Changes to a minibinder against a Microbacterium Mov34/MPN/PAD-1 family protein

The target was a Mov34/MPN/PAD-1 family protein from an unclassified Microbacterium.

Target sequence: MALKIRPRAVEAIAEVIRGGSGALETGGALFGSDSAEVIEHATTPGPKAIHGPANFSRDREHTEAESSRLYRLDRSRWIGEWHTHPATELIPSEVDLATYVRHLTDPELRFERFLALICSASAPIQVAAWRIRIVSGRVTVDSPRLEVIHPS

Starting binder: MRRPRYLLIFRKGNKIEVFLIDEDPSPVRNLDDFDNLSAFLIGPDGKIRRIEDPRRFLRELERRRR

All structures and binding outcomes here are computed predictions, and none has been measured.

1. The first mutant was I42V, in the binder's third strand, where Ile42 only grazed the target's helical residues Val101 and Arg102. With this change in place, predicted binding was weaker than for the running best, at this point the starting design. No reliable pose emerged. Valine is one carbon shorter, so it may have fallen out of reach of the helix.

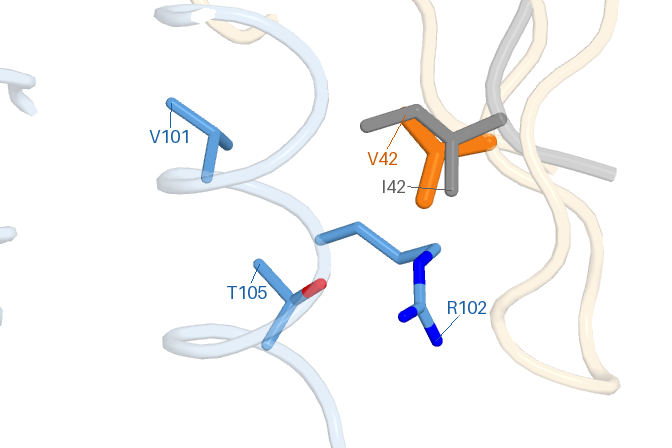
I42V near target Val101, Arg102 and Thr105, with the old side chain in gray, the new one in orange and target residues in blue. Each close-up shows one of several predicted models, with close polar atoms joined by dashes; the text follows the consensus of the predictions, so the two can differ.

2. I48V shortened a fourth-strand side chain that lay against the target's Ala98, Thr99 and Arg102. Its predicted binding was judged equivalent to that of the running best, and it was not kept. Val48 touched only Arg102, which suggests that the other two contacts contributed little.

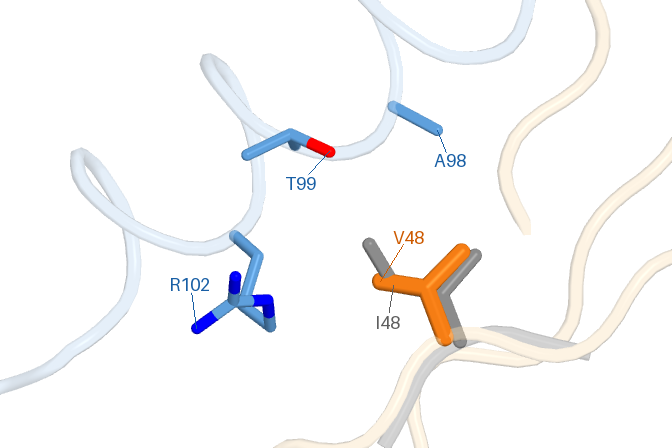
I48V with target Ala98, Thr99 and Arg102.

3. D35E lengthened an acidic third-strand residue that had no steady contact with the target. The result was a tighter predicted binder and became the running best. Glu35 made no steady contact either. Elsewhere, binder Ile9 picked up target Ala98, and binder Arg11 and Ile16 both met target Ile91, while Arg11 lost its salt bridge to target Glu94. The benefit was presumably indirect, perhaps a small shift in how the sheet sat.

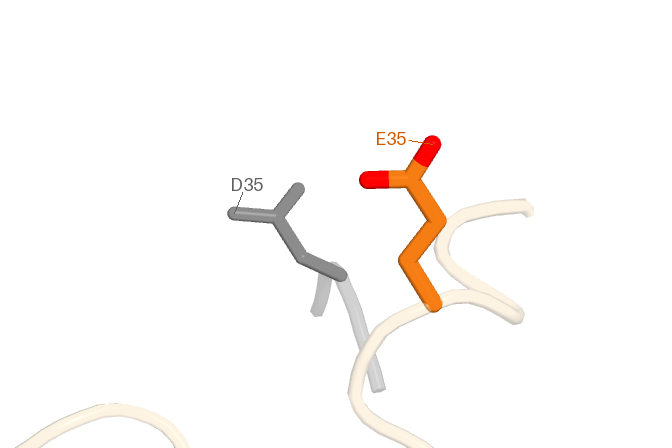
D35E, with the old binder laid onto the new pose and no target residue close enough to draw.

4. F40Y added a hydroxyl to the third-strand ring that rested on the target's Glu94, Val95 and Ala98. The prediction was for looser binding than the running best. The mutant could not be placed with confidence. A longer side chain with a polar tip may be hard to accommodate so close to the helix.

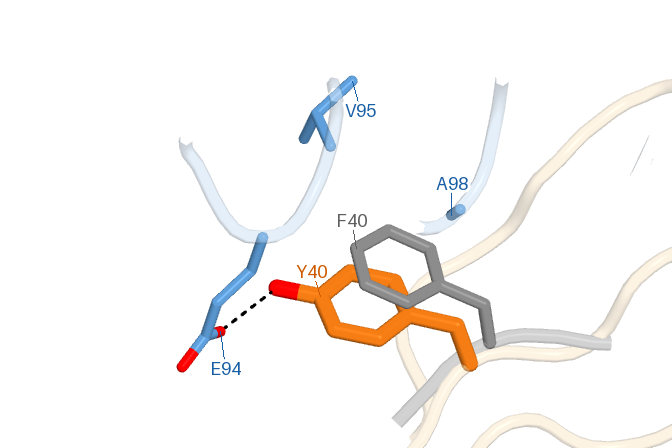
F40Y with target Glu94, Val95 and Ala98.

5. F40L replaced the same ring, still on target Glu94, Val95 and Ala98, with a branched aliphatic side chain. Modelled binding was stronger, and the change joined D35E in the running best. Leu40 held on to Glu94 and Val95, and binder Ile42 now packed against target Val101. Three binder contacts went: Ile9 with Ala98, Arg11 with Ile91, and Ile48 with Arg102. A smaller hydrophobic residue probably let the sheet settle more comfortably on the helix.

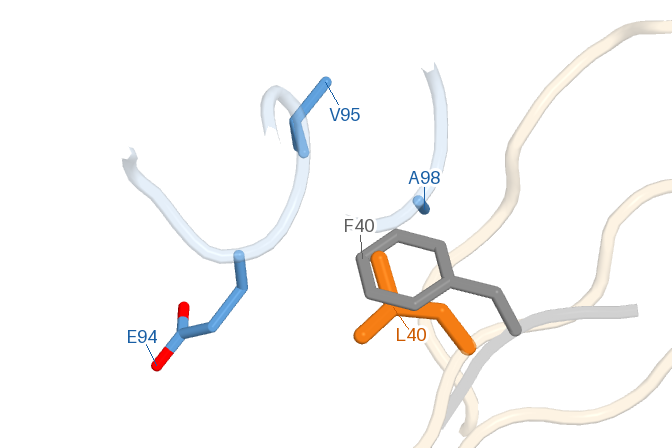
F40L with target Glu94, Val95 and Ala98.

6. I16P put proline into the second strand, where Ile16 touched the target's Ile91 and Trp130. Its predicted binding was judged worse than that of the running best. Pro16 met target Leu97 and Val141 instead. Proline has no amide hydrogen and restricts the backbone, so it may have distorted the strand as well as giving up the earlier packing.

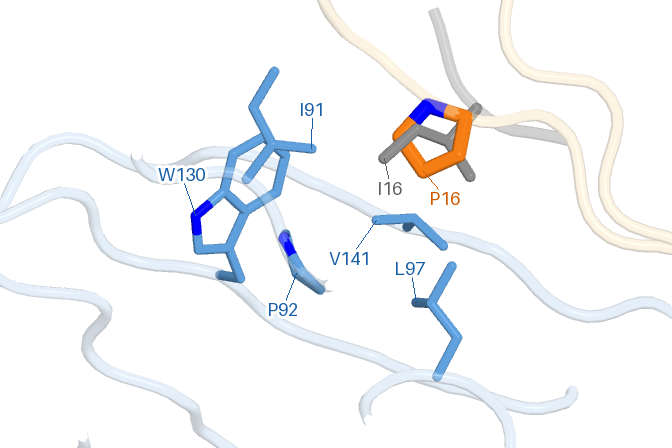
I16P with target Ile91, Pro92, Leu97, Trp130 and Val141.

7. R11V changed a first-strand arginine that, in the running best, again formed a salt bridge with target Glu94. The resulting binder was predicted to be far looser. It had no dependable pose. Valine has neither the charge nor the reach to pair with that glutamate, which is the likely explanation.

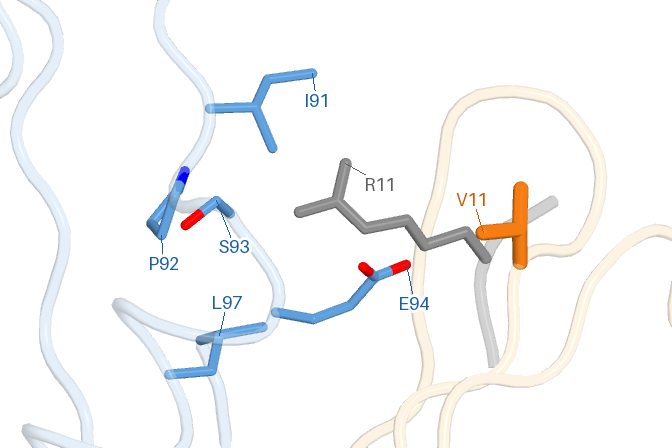
R11V laid onto the earlier design's pose, with target Ile91, Pro92, Ser93, Glu94 and Leu97.

8. I42V was tried again, now in a design whose Ile42 packed against the target's Val101 and Arg102. This time the prediction was for much looser binding than the running best. Once more the pose was uncertain. The larger penalty fits the idea that Ile42 mattered more once it was seated on the helix.

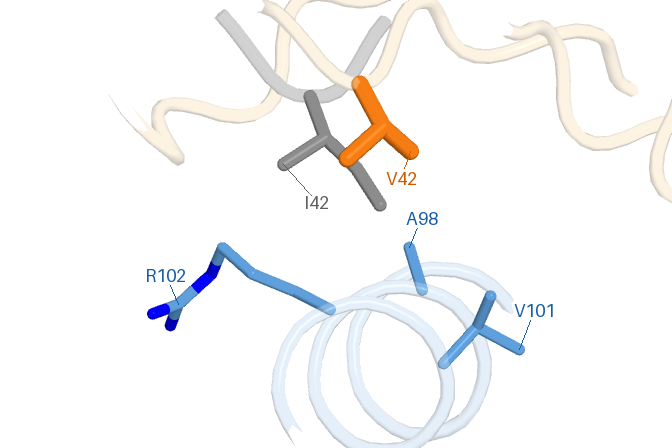
I42V with target Ala98, Val101 and Arg102.

9. F19L removed a second-strand ring with no steady target contact. With leucine there, computed binding was weaker than for the running best. Leu19 also lacked a steady partner, so the contacts do not explain the loss. The ring may have helped support the strand.

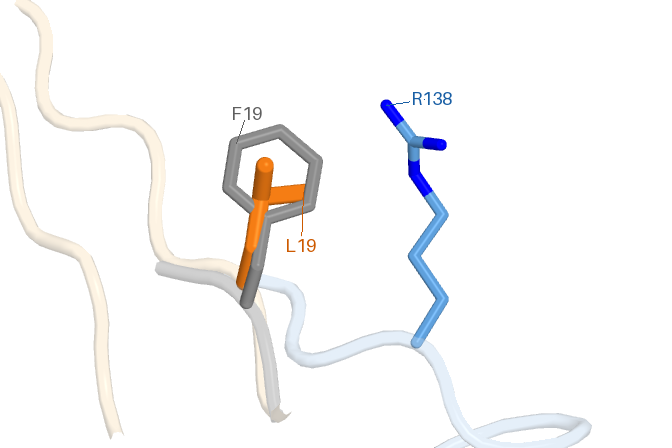
F19L near target Arg138.

10. V18M lengthened the neighbouring second-strand residue, which packed against Val139 in a target strand. Its predicted binding was judged far better, and it entered the running best alongside D35E and F40L. Met18 touched both Val139 and Val141 and made a backbone-to-backbone hydrogen bond with Val139. Binder Glu17 gained a salt bridge to target Arg138, Phe19 packed on that same arginine, and Leu7 reached target Leu97. In exchange, binder Ile9, Ile16 and Ser38 lost their packing on Leu97, Ile91 and Glu94, respectively. The long, flexible methionine probably fitted the hydrophobic patch well enough to draw the two strands together.

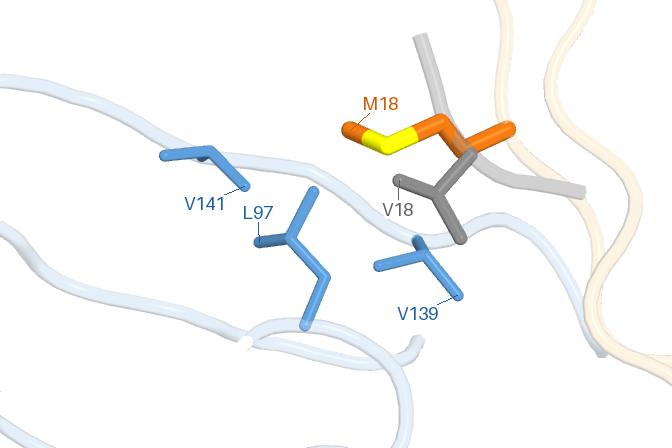
V18M with target Leu97, Val139 and Val141.

11. P27L replaced a loop proline that made no steady contact with the target. The mutant came out as a much looser predicted binder than the running best. Leu27 stayed clear of the target too, and the only new contact, binder Met18 on target Leu97, does not account for the drop. Proline may have been holding the loop in a shape the fold needed.

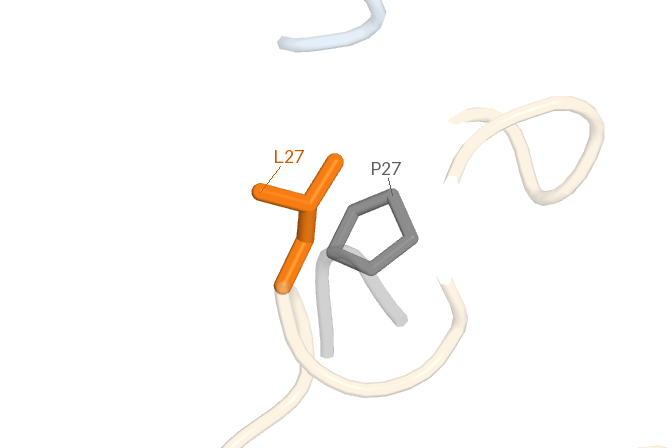
P27L, with no target residue close enough to draw.

12. L8F enlarged a first-strand residue with no steady target partner. The calculation pointed to looser binding than the running best. Phe8 found no partner either. Since strand side chains alternate, and binder Leu7 and Ile9 faced the target, the ring probably pointed the other way and may have crowded the binder's core.

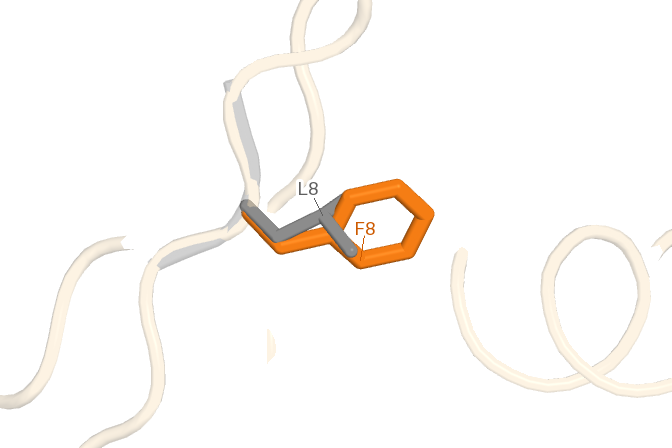
L8F, with no target residue close enough to draw.

13. R65N removed a positive charge from the binder's C-terminal helix, where Arg65 had no steady target contact. Predicted binding was about the same as for the running best, which stayed unchanged. Asn65 was also away from the interface, and swapping polar residues so near the chain's end would be expected to matter little.

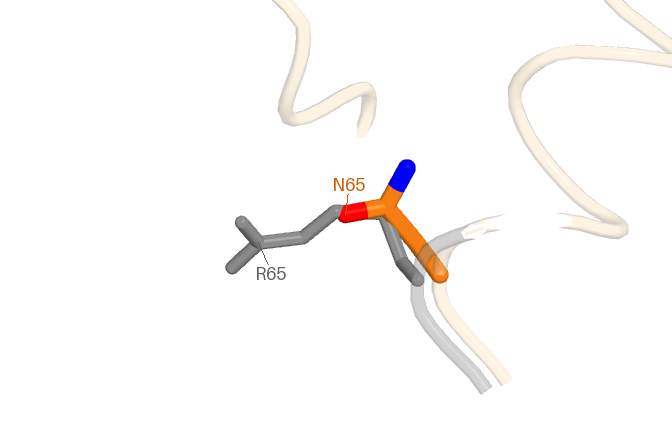
R65N, with no target residue close enough to draw.

14. L40S put a small polar residue where Leu40 now lay against target Glu94, Val95 and Ala98. Its predicted binding was judged far worse than that of the running best. No convincing pose was found. Serine presumably left a gap and offered little to the nonpolar surface of Val95 and Ala98.

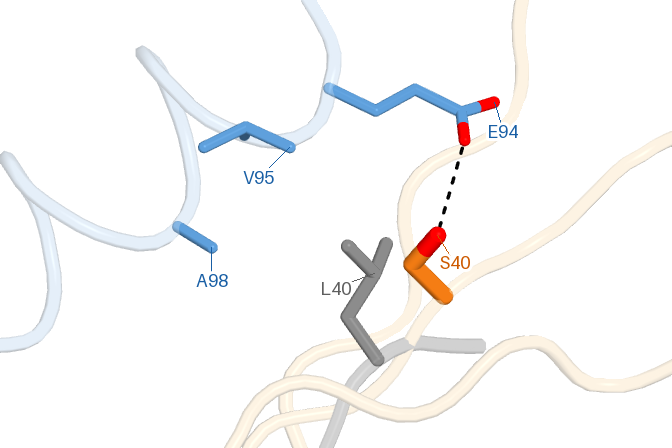
L40S with target Glu94, Val95 and Ala98.

15. G46I added a branched side chain to a fourth-strand glycine whose backbone hydrogen-bonded to target Arg102. The result was a far looser predicted binder than the running best. Yet that hydrogen bond survived, binder Ile48 regained Arg102, and binder Met1 gained packing and a backbone hydrogen bond with target Thr105. The contacts therefore do not explain the outcome. Glycine can adopt backbone angles that strain isoleucine, which may be the cause.

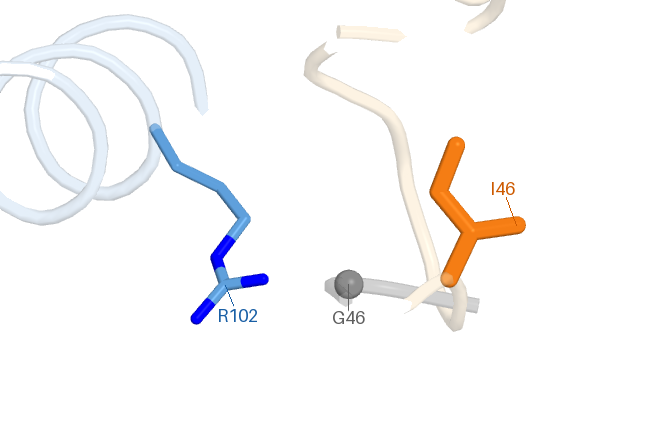
G46I with target Arg102.

16. R50N changed a fourth-strand arginine that formed another salt bridge to target Glu94. Binding was predicted to be looser than for the running best. Asn50, shorter and neutral, made no steady contact, so the missing ion pair was the likely cost. The penalty was milder than for R11V, although the replacements and backgrounds differed.

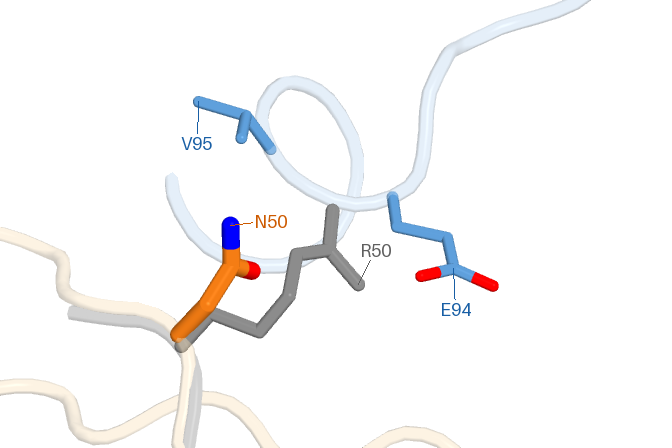
R50N with target Glu94 and Val95.

17. I42R introduced a long, charged side chain where Ile42 by now packed against target Ala98, Val101 and Arg102. With it in place, modelled binding was much weaker than for the running best. The mutant had no trustworthy pose. Arginine would bring a charge onto a largely nonpolar patch beside the target's own positive Arg102, and both effects probably hurt.

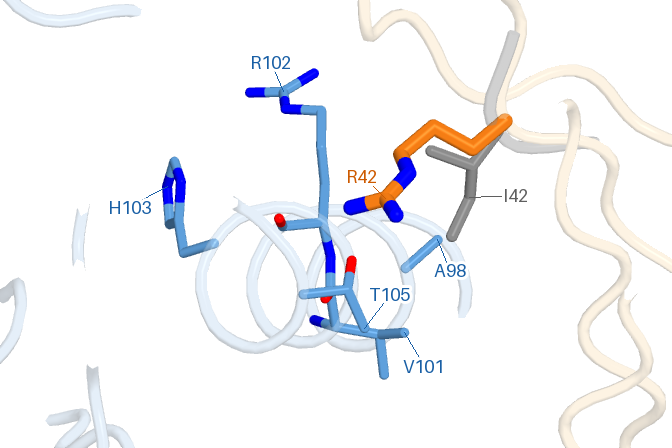
I42R laid onto the earlier design's pose, with target Ala98, Val101, Arg102, His103 and Thr105.

18. L40F restored the original ring in place of the leucine on target Glu94, Val95 and Ala98. Its predicted binding was judged worse than that of the running best. Phe40 touched the same three residues, but binder Leu7 lost target Leu97 and binder Ile42 lost Ala98. As mutant 5 had suggested, the bulkier ring seemed to keep its neighbours from settling on the helix.

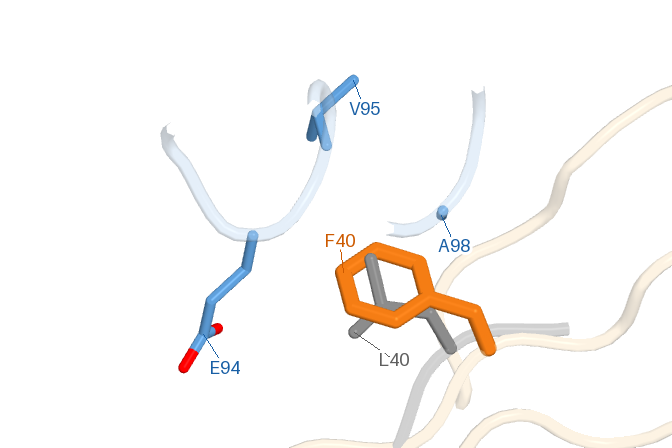
L40F with target Glu94, Val95 and Ala98.

The best design overall was mutant 10, carrying V18M+D35E+F40L. It was predicted to bind far better than the starting design, and its interface was modelled with confidence.

Final binder: MRRPRYLLIFRKGNKIEMFLIDEDPSPVRNLDDFENLSALLIGPDGKIRRIEDPRRFLRELERRRR

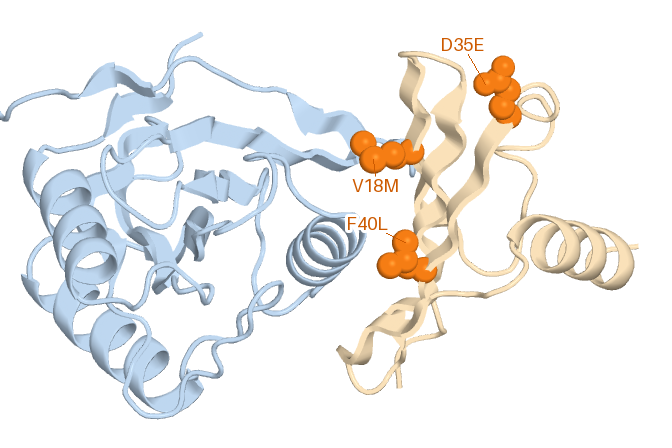
The final complex, with the target in pale blue, the binder in pale orange and the side chains that differ from the start as orange spheres.

Against this target, the predictions favor a sheet that lays well-sized hydrophobic side chains along the helix from Glu94 to Arg102. In the final model, binder Leu7, Leu20, Leu40, Ile42 and Ile48 covered that surface. Position 40 did best with leucine, ahead of aromatic or small polar residues. Position 42 preferred isoleucine to valine or arginine, whereas position 48 tolerated valine. Target Glu94 favored positive partners at binder positions 11 and 50.

The predictions also favor pairing the binder's second strand with the target's Gly137 to Val141 segment. That meant methionine at binder position 18 reaching Val139 and Val141, backbone hydrogen bonds from Met18 and Leu20, and Glu17 and Phe19 against target Arg138. They argue against proline at binder position 16 and against trimming Phe19 to leucine. Residues with little or no side-chain contact counted too: the models preferred Glu35, and penalized the replacements tried for Leu8, Pro27 and Gly46.